A methionine on one helix of the target, a universal stress protein from Cupriavidus, touched more of the starting binder than any other residue of the site. Around it lay a patch of nonpolar side chains, a loop carrying two glutamates, and a strand bearing an arginine. The binder was a nanobody of 122 residues.

The target sequence was: MFKTILVAIDGSRSAERALDQAIDIARAMQSRIEVLHITVDPDFLFDTSVLAPMEIRNRMIERGKKVLNVADERLRAAGVTHRATLLEESATPGQVPSVICMHADATNADLIVMGTHGLRGIRRLVLGSAAEGVIRQTAKPVLLVKSELPE

The starting nanobody was: QVQLQESGGGLVQAGDSLRLSCTTSGSFFRYFTFGWFRQAPGEEREFGASIGSHGSTKYADSVKGRFTISRDNAKNTVYLQMNSLKAEDTAVYYCAARLGRITTRPDKYDYWGQGTQVTVSS

All structures here were predicted, and every change in binding came from a computational assessment of those structures rather than from measurement. Residues are numbered sequentially along each chain, not by an antibody scheme.

In the starting model, the binder's first loop, CDR1, laid Phe28, Tyr31 and Phe32 across the target's Leu87, Val99 and Met102, while its Arg30 paired with target Glu89. In CDR2, His54 rested against target Arg57 and Glu89. CDR3 added Leu99 and Tyr111 near the methionine and paired Asp110 with target Arg83. Each trial mutated the template, meaning the best design so far.

In trial 1, Y31F in the binder was predicted to strengthen binding to the target. Tyr31 had packed against the target's Leu87, Glu89, Ala91, Gln95 and Val99, with a hydrogen bond to Gln95. Phenylalanine gave up that bond but kept all the packing. A hydroxyl must shed water to enter an interface, and in these partly nonpolar surroundings its hydrogen bond may not have repaid the cost. This variant became the template.

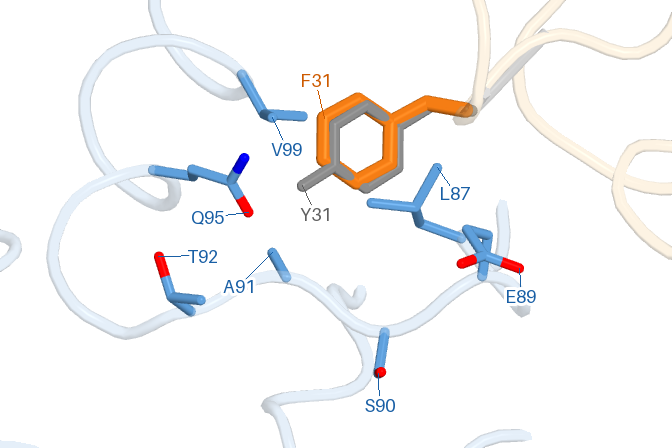
Y31F, with the old side chain in gray, the new one in orange, and target residues including Leu87, Gln95 and Val99 in blue. Dashes in these pictures mark polar contacts in a single prediction; the discussion ignores those that don't recur across predictions.

With R30E, S53K and Y111F in place for trial 2, predicted binding fell sharply. Binder Arg30 had made a salt bridge to target Glu89 and hydrogen bonds to Gln95 and the Ser90 backbone. Binder Ser53 had grazed Glu89, and Tyr111 had met the target's Ala106 and Met102 backbone. The variant could not be placed reliably. A glutamate facing Glu89 was a plausible source of repulsion, but the three mutations could not be judged separately.

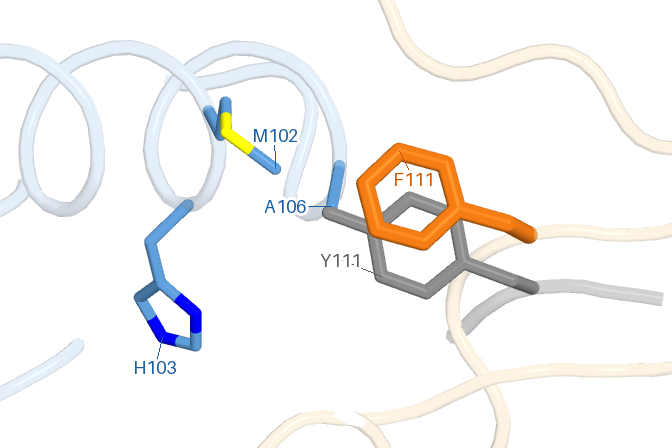
Y111F beside target Met102, His103 and Ala106.

Trial 3 tested D110H alone: modelled binding deteriorated greatly versus the template. Binder Asp110 had formed a salt bridge with target Arg83, and the variant had no dependable bound arrangement. Histidine cannot supply a negative charge, which suggested that the charge pair mattered.

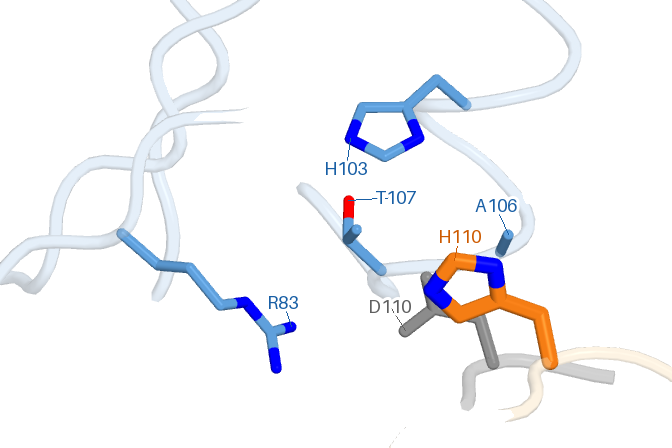
D110H with target Arg83, His103, Ala106 and Thr107.

In trial 4, F31H was predicted to weaken binding severely. The binder's phenyl ring had nestled among target residues including Leu87, Ala91 and Val99, whereas histidine left the complex uncertain. Histidine is also aromatic, but it was probably too small and polar for a spot that had accepted tyrosine and favored phenylalanine.

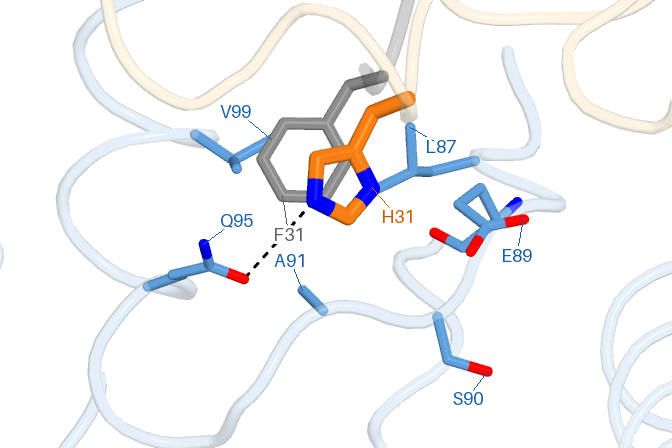
F31H among target Leu87, Glu89, Ala91, Gln95 and Val99.

With D110Y in place for trial 5, computed binding dropped steeply. The mutation again took away the acidic partner of target Arg83, and no trustworthy complex emerged. Tyrosine offers a broad ring and a hydroxyl, but apparently neither could stand in for a compact carboxylate.

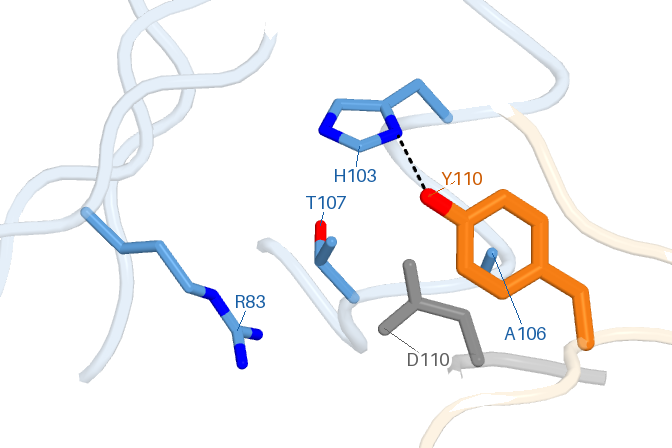
D110Y near target Arg83, His103 and Ala106.

Trial 6 combined R30L and G100R: predicted binding was far poorer than the template's, and the binder's position was unresolved. Leucine could not reproduce the polar bonds from binder Arg30 to target Glu89, Ser90 and Gln95. Gly100, in CDR3, had just brushed the target strand at Thr85 and Leu86, where a long arginine may have lacked room. Either mutation, or both, could have been responsible.

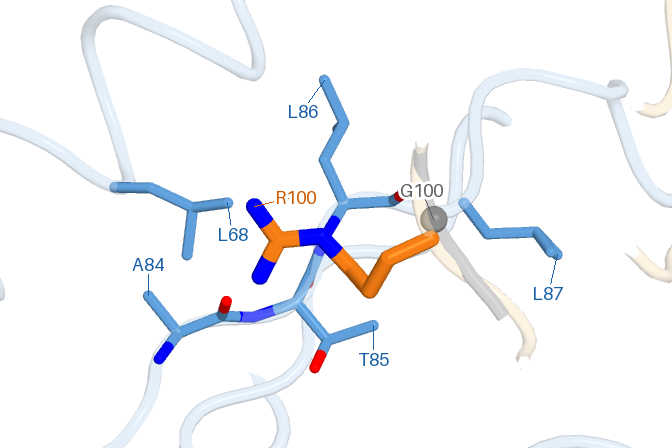
G100R, with the variant laid onto the earlier design's pose, near target Thr85, Leu86 and Leu87.

In trial 7, F28R, R30E and D110H together were predicted to weaken binding greatly. Binder Phe28 had covered the target's Ser98, Val99 and Met102, a largely nonpolar surface likely to suit arginine poorly. The other two mutations removed the salt bridges to target Glu89 and Arg83. No reliable geometry remained to inspect, though D110H alone had already produced a large loss on this template.

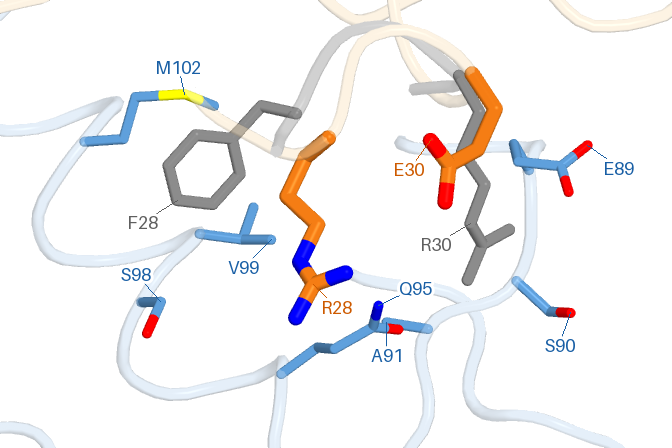
F28R and R30E, superimposed on the earlier design's pose, with target Glu89, Gln95, Val99 and Met102.

With H54E in place for trial 8, modelled binding fell. In the template, His54 had packed against target Glu88 and Glu89 and hydrogen-bonded to the latter. The new glutamate gained a salt bridge to target Arg57, but it also sat near the negative Glu88, and binder Arg30 lost its bridge to Glu89. The new pair seemed not to cover those costs, a reminder that an added charge feels all its neighbors. The template still carried only Y31F.

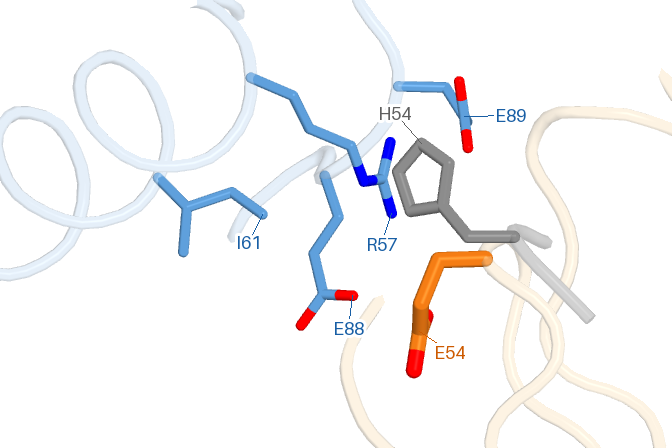
H54E with target Arg57, Ile61, Glu88 and Glu89.

Trial 9 paired T33S with K108E: predicted binding improved greatly over the template. Binder position 33, in CDR1, had no lasting contact with the target before or after. In CDR3, Lys108 had only skimmed target Arg83, whereas Glu108 made a backbone hydrogen bond to it. Replacing a positive charge with a negative one near an arginine may have helped the loop settle there, although neither mutation was tested alone. Both were carried forward.

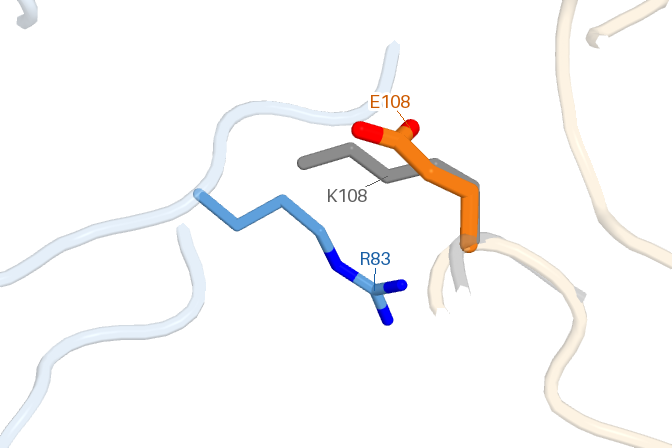
K108E beside target Arg83.

In trial 10, R30A, F31N and S53D were computed to weaken binding drastically, and they left no convincing placement for the binder. Alanine lacked the group through which Arg30 had bonded to target Glu89, Ser90 and Gln95. Asparagine put a small polar amide where a ring had met target Leu87 and Val99. Aspartate brought a negative charge to a position that had packed against Glu89. Each was a plausible liability, and their shares were unknown.

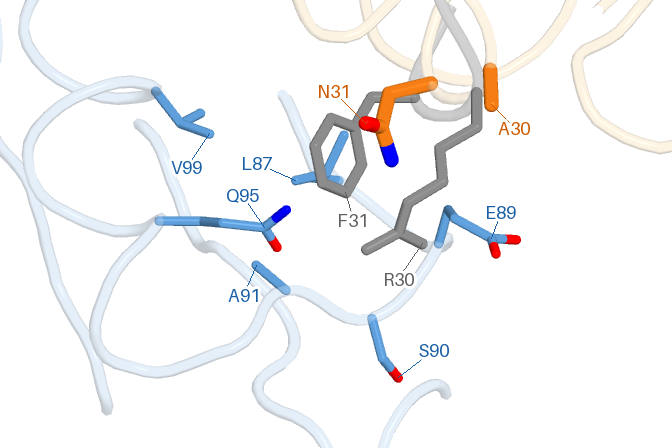
F31N and R30A with target Leu87, Glu89, Ser90, Gln95 and Val99.

With F28Y, S53V and D110S in place for trial 11, predicted binding declined. Binder Tyr28 kept target Ser98 and Met102, gained a hydrogen bond to Ser98, and traded Val99 for Gln95. Val53 made only glancing contact with the target's acidic loop, where serine had packed on Glu89. Ser110 touched target Ala106 instead of pairing with Arg83. Elsewhere, binder Leu99 lost target Leu87, and binder Glu108 lost its bond to Arg83. The pattern suggested a loosened CDR3, without isolating a cause.

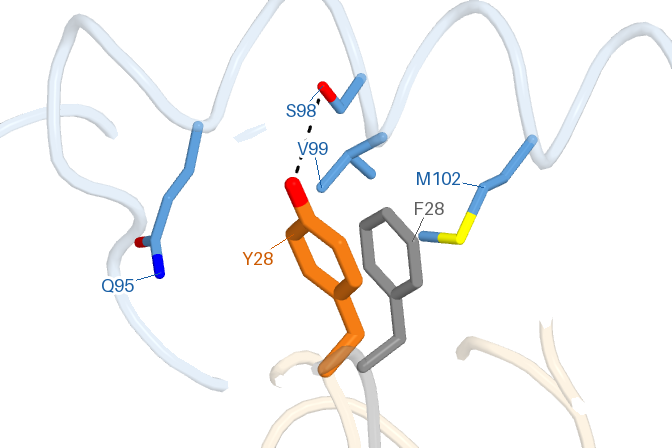
F28Y against target Gln95, Ser98, Val99 and Met102.

Trial 12 repeated D110H on the newer template: modelled binding deteriorated, though this time the complex could be interpreted. His110 leaned on target Ala106, and the salt bridge to Arg83 was gone. Binder Glu108 also lost its bond to Arg83, and binder Tyr111 its packing on target Met102. The binder's Arg98 no longer sat close to the like-charged Arg83, but that relief was evidently too little.

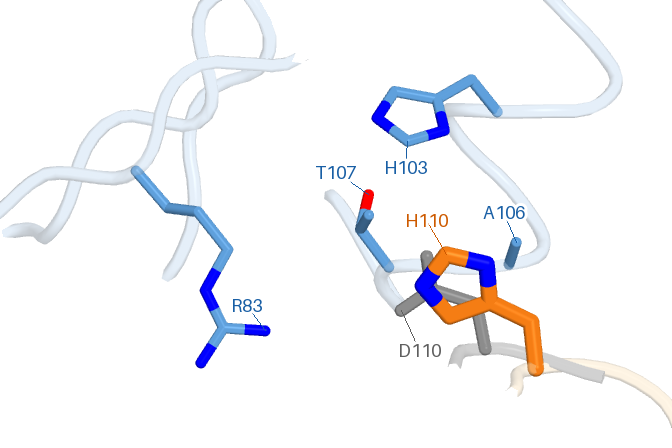
D110H alongside target Arg83, His103 and Ala106.

In trial 13, S53F and D110S were predicted to weaken binding by a wide margin, with no clear bound arrangement. The binder's small Ser53 had fitted against target Glu89, where a phenyl ring may have been too bulky, and Ser110 could not keep the salt bridge to target Arg83. D110S had been part of a milder loss in trial 11, which cast suspicion on Phe53, although the accompanying mutations differed.

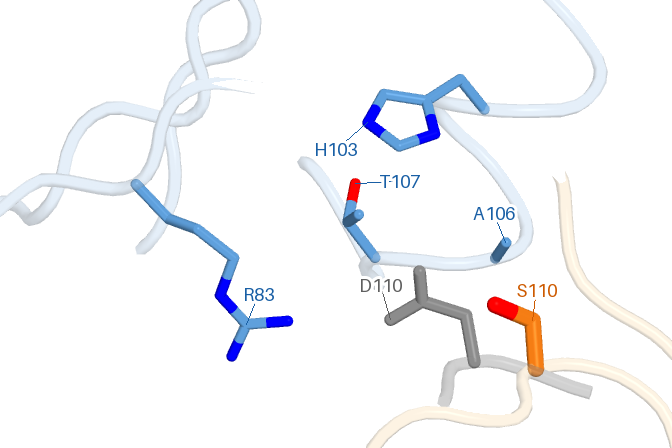
D110S with target Arg83, His103, Ala106 and Thr107.

With K58N, P106E and Y111F in place for trial 14, predicted binding rose. Binder positions 58 in CDR2 and 106 in CDR3 made no persistent target contact in either form. Phe111 kept the packing on target Met102 and Ala106 while giving up tyrosine's hydrogen bond to the Met102 backbone, and Val2 in the binder's framework lost touch with Met102. These contacts did not explain the gain, but they suggested that the hydrogen bond was dispensable. All three mutations entered the template.

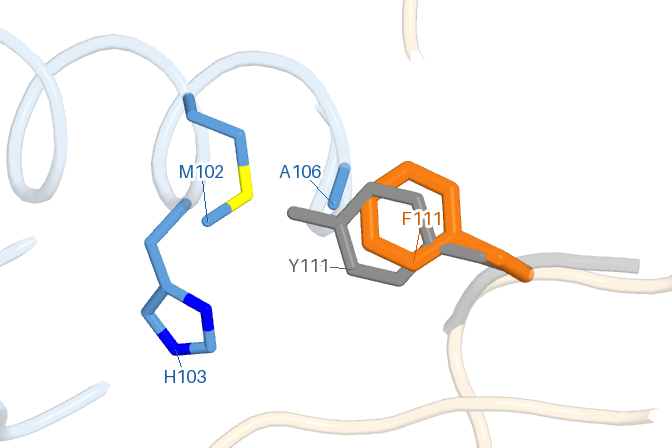
Y111F next to target Met102, His103 and Ala106.

Trial 15 introduced D110W: computed binding worsened relative to the template. Tryptophan packed against target His103 and Ala106, and binder Arg30 gained packing on target Glu89. However, target Arg83 lost both its salt bridge and its hydrogen bond with binder Glu108. As with histidine and serine, contact with the helix seemed a poor exchange for holding the arginine.

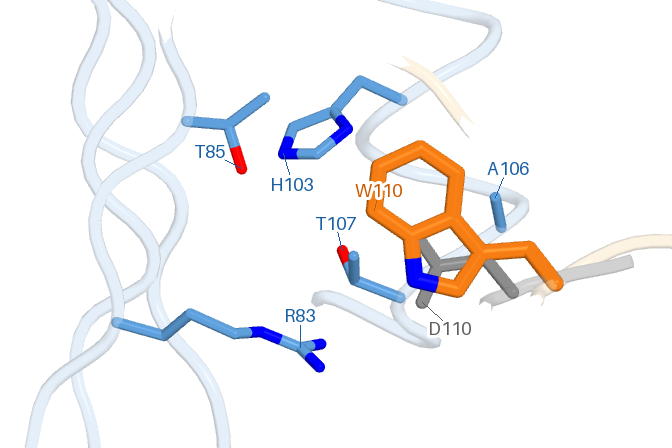
D110W among target Arg83, Thr85, His103 and Ala106.

In trial 16, F31P and S53V were predicted to weaken binding heavily, and the binder could not be positioned with any certainty. Proline removed the ring that had lain against target Leu87, Ala91 and Val99, and its constrained backbone may also have distorted CDR1. Binder Ser53 had made only faint contact with target Glu88 and Glu89. That made proline the likelier cause, though it was not tested alone.

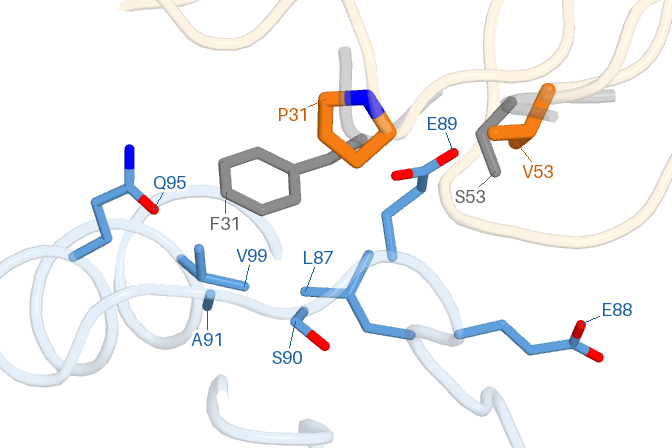
F31P and S53V with target Leu87, Glu88, Glu89, Ala91 and Val99.

With R30N in place for trial 17, modelled binding fell. The binder's arginine had reached target Glu89, Gln95 and the Ser90 backbone, while asparagine scarcely reached Glu89. This single mutation separated position 30 from the combinations in which it had appeared before. Polarity alone seemed insufficient, presumably because that network needed arginine's length and positive charge.

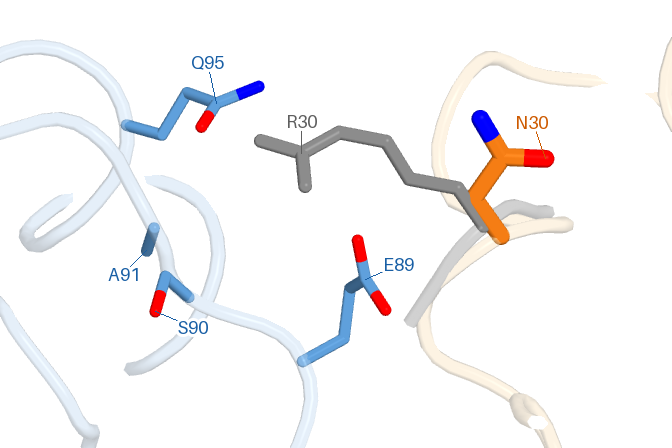
R30N near target Glu89, Ser90, Ala91 and Gln95.

Trial 18 tested F111V: predicted binding improved over the template. Phenylalanine had packed against target Met102 and Ala106, whereas valine merely grazed Ala106. Meanwhile, binder Val2 regained its contact with Met102, and binder Ser53 packed against target Glu89. A smaller side chain may have let other parts of the binder sit closer, so a mutation can help even as its own contacts shrink. F111V was kept.

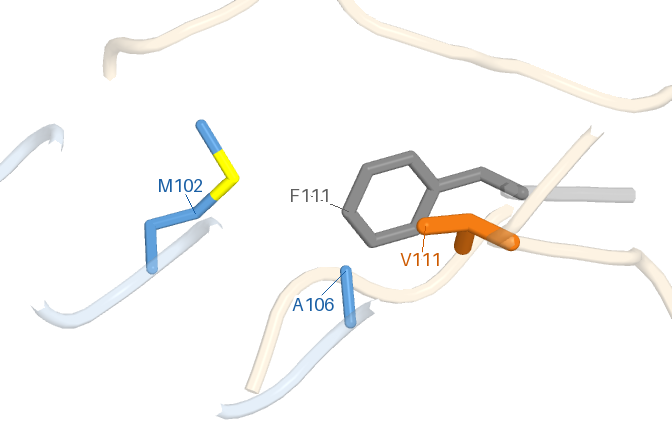
F111V beside target Met102 and Ala106.

That variant was the best overall, and it was predicted to bind far better than the starting nanobody, with a confidently modelled interface. It differed from the start by Y31F, T33S, K58N, P106E, K108E and Y111V.

Its sequence was: QVQLQESGGGLVQAGDSLRLSCTTSGSFFRFFSFGWFRQAPGEEREFGASIGSHGSTNYADSVKGRFTISRDNAKNTVYLQMNSLKAEDTAVYYCAARLGRITTREDEYDVWGQGTQVTVSS

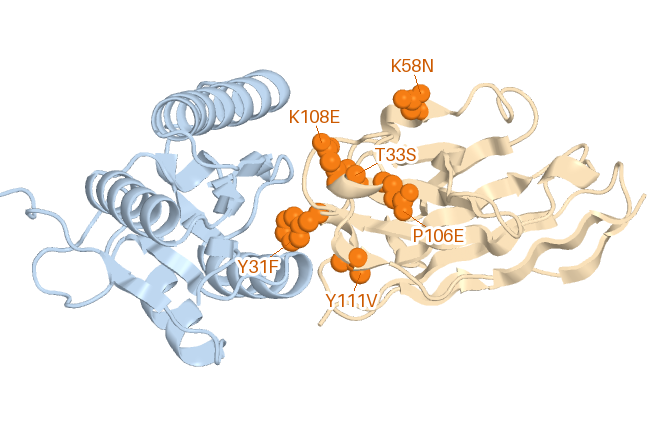
The whole final complex, with the target in pale blue, the binder in pale orange, and the side chains that differ from the start as orange spheres.

Taken together, the predictions favored a nonpolar center held between two polar anchors. In the center, binder Phe28, Phe31, Phe32 and Leu99 covered the target's Leu87, Val99 and Met102. Position 31 did best with phenylalanine, less well with tyrosine and far worse with histidine. At position 111, valine was preferred to phenylalanine, and no hydrogen bond seemed necessary.

One anchor was binder Arg30, a long, positive side chain beside the target's acidic loop. Its hydrogen bonds to target Ser90 and Gln95 persisted in the final model, although its salt bridge to Glu89 did not appear there. The other was binder Asp110, paired with target Arg83 and joined by a backbone bond from binder Glu108. Every variant that replaced Arg30 or Asp110 was predicted to bind less well. The predictions also disfavored an acid at binder position 54 and, less certainly because they came in combinations, charged or bulky side chains at positions 53 and 100. They favored keeping both anchors intact and the center nonpolar, even when a mutation offered a new contact in exchange.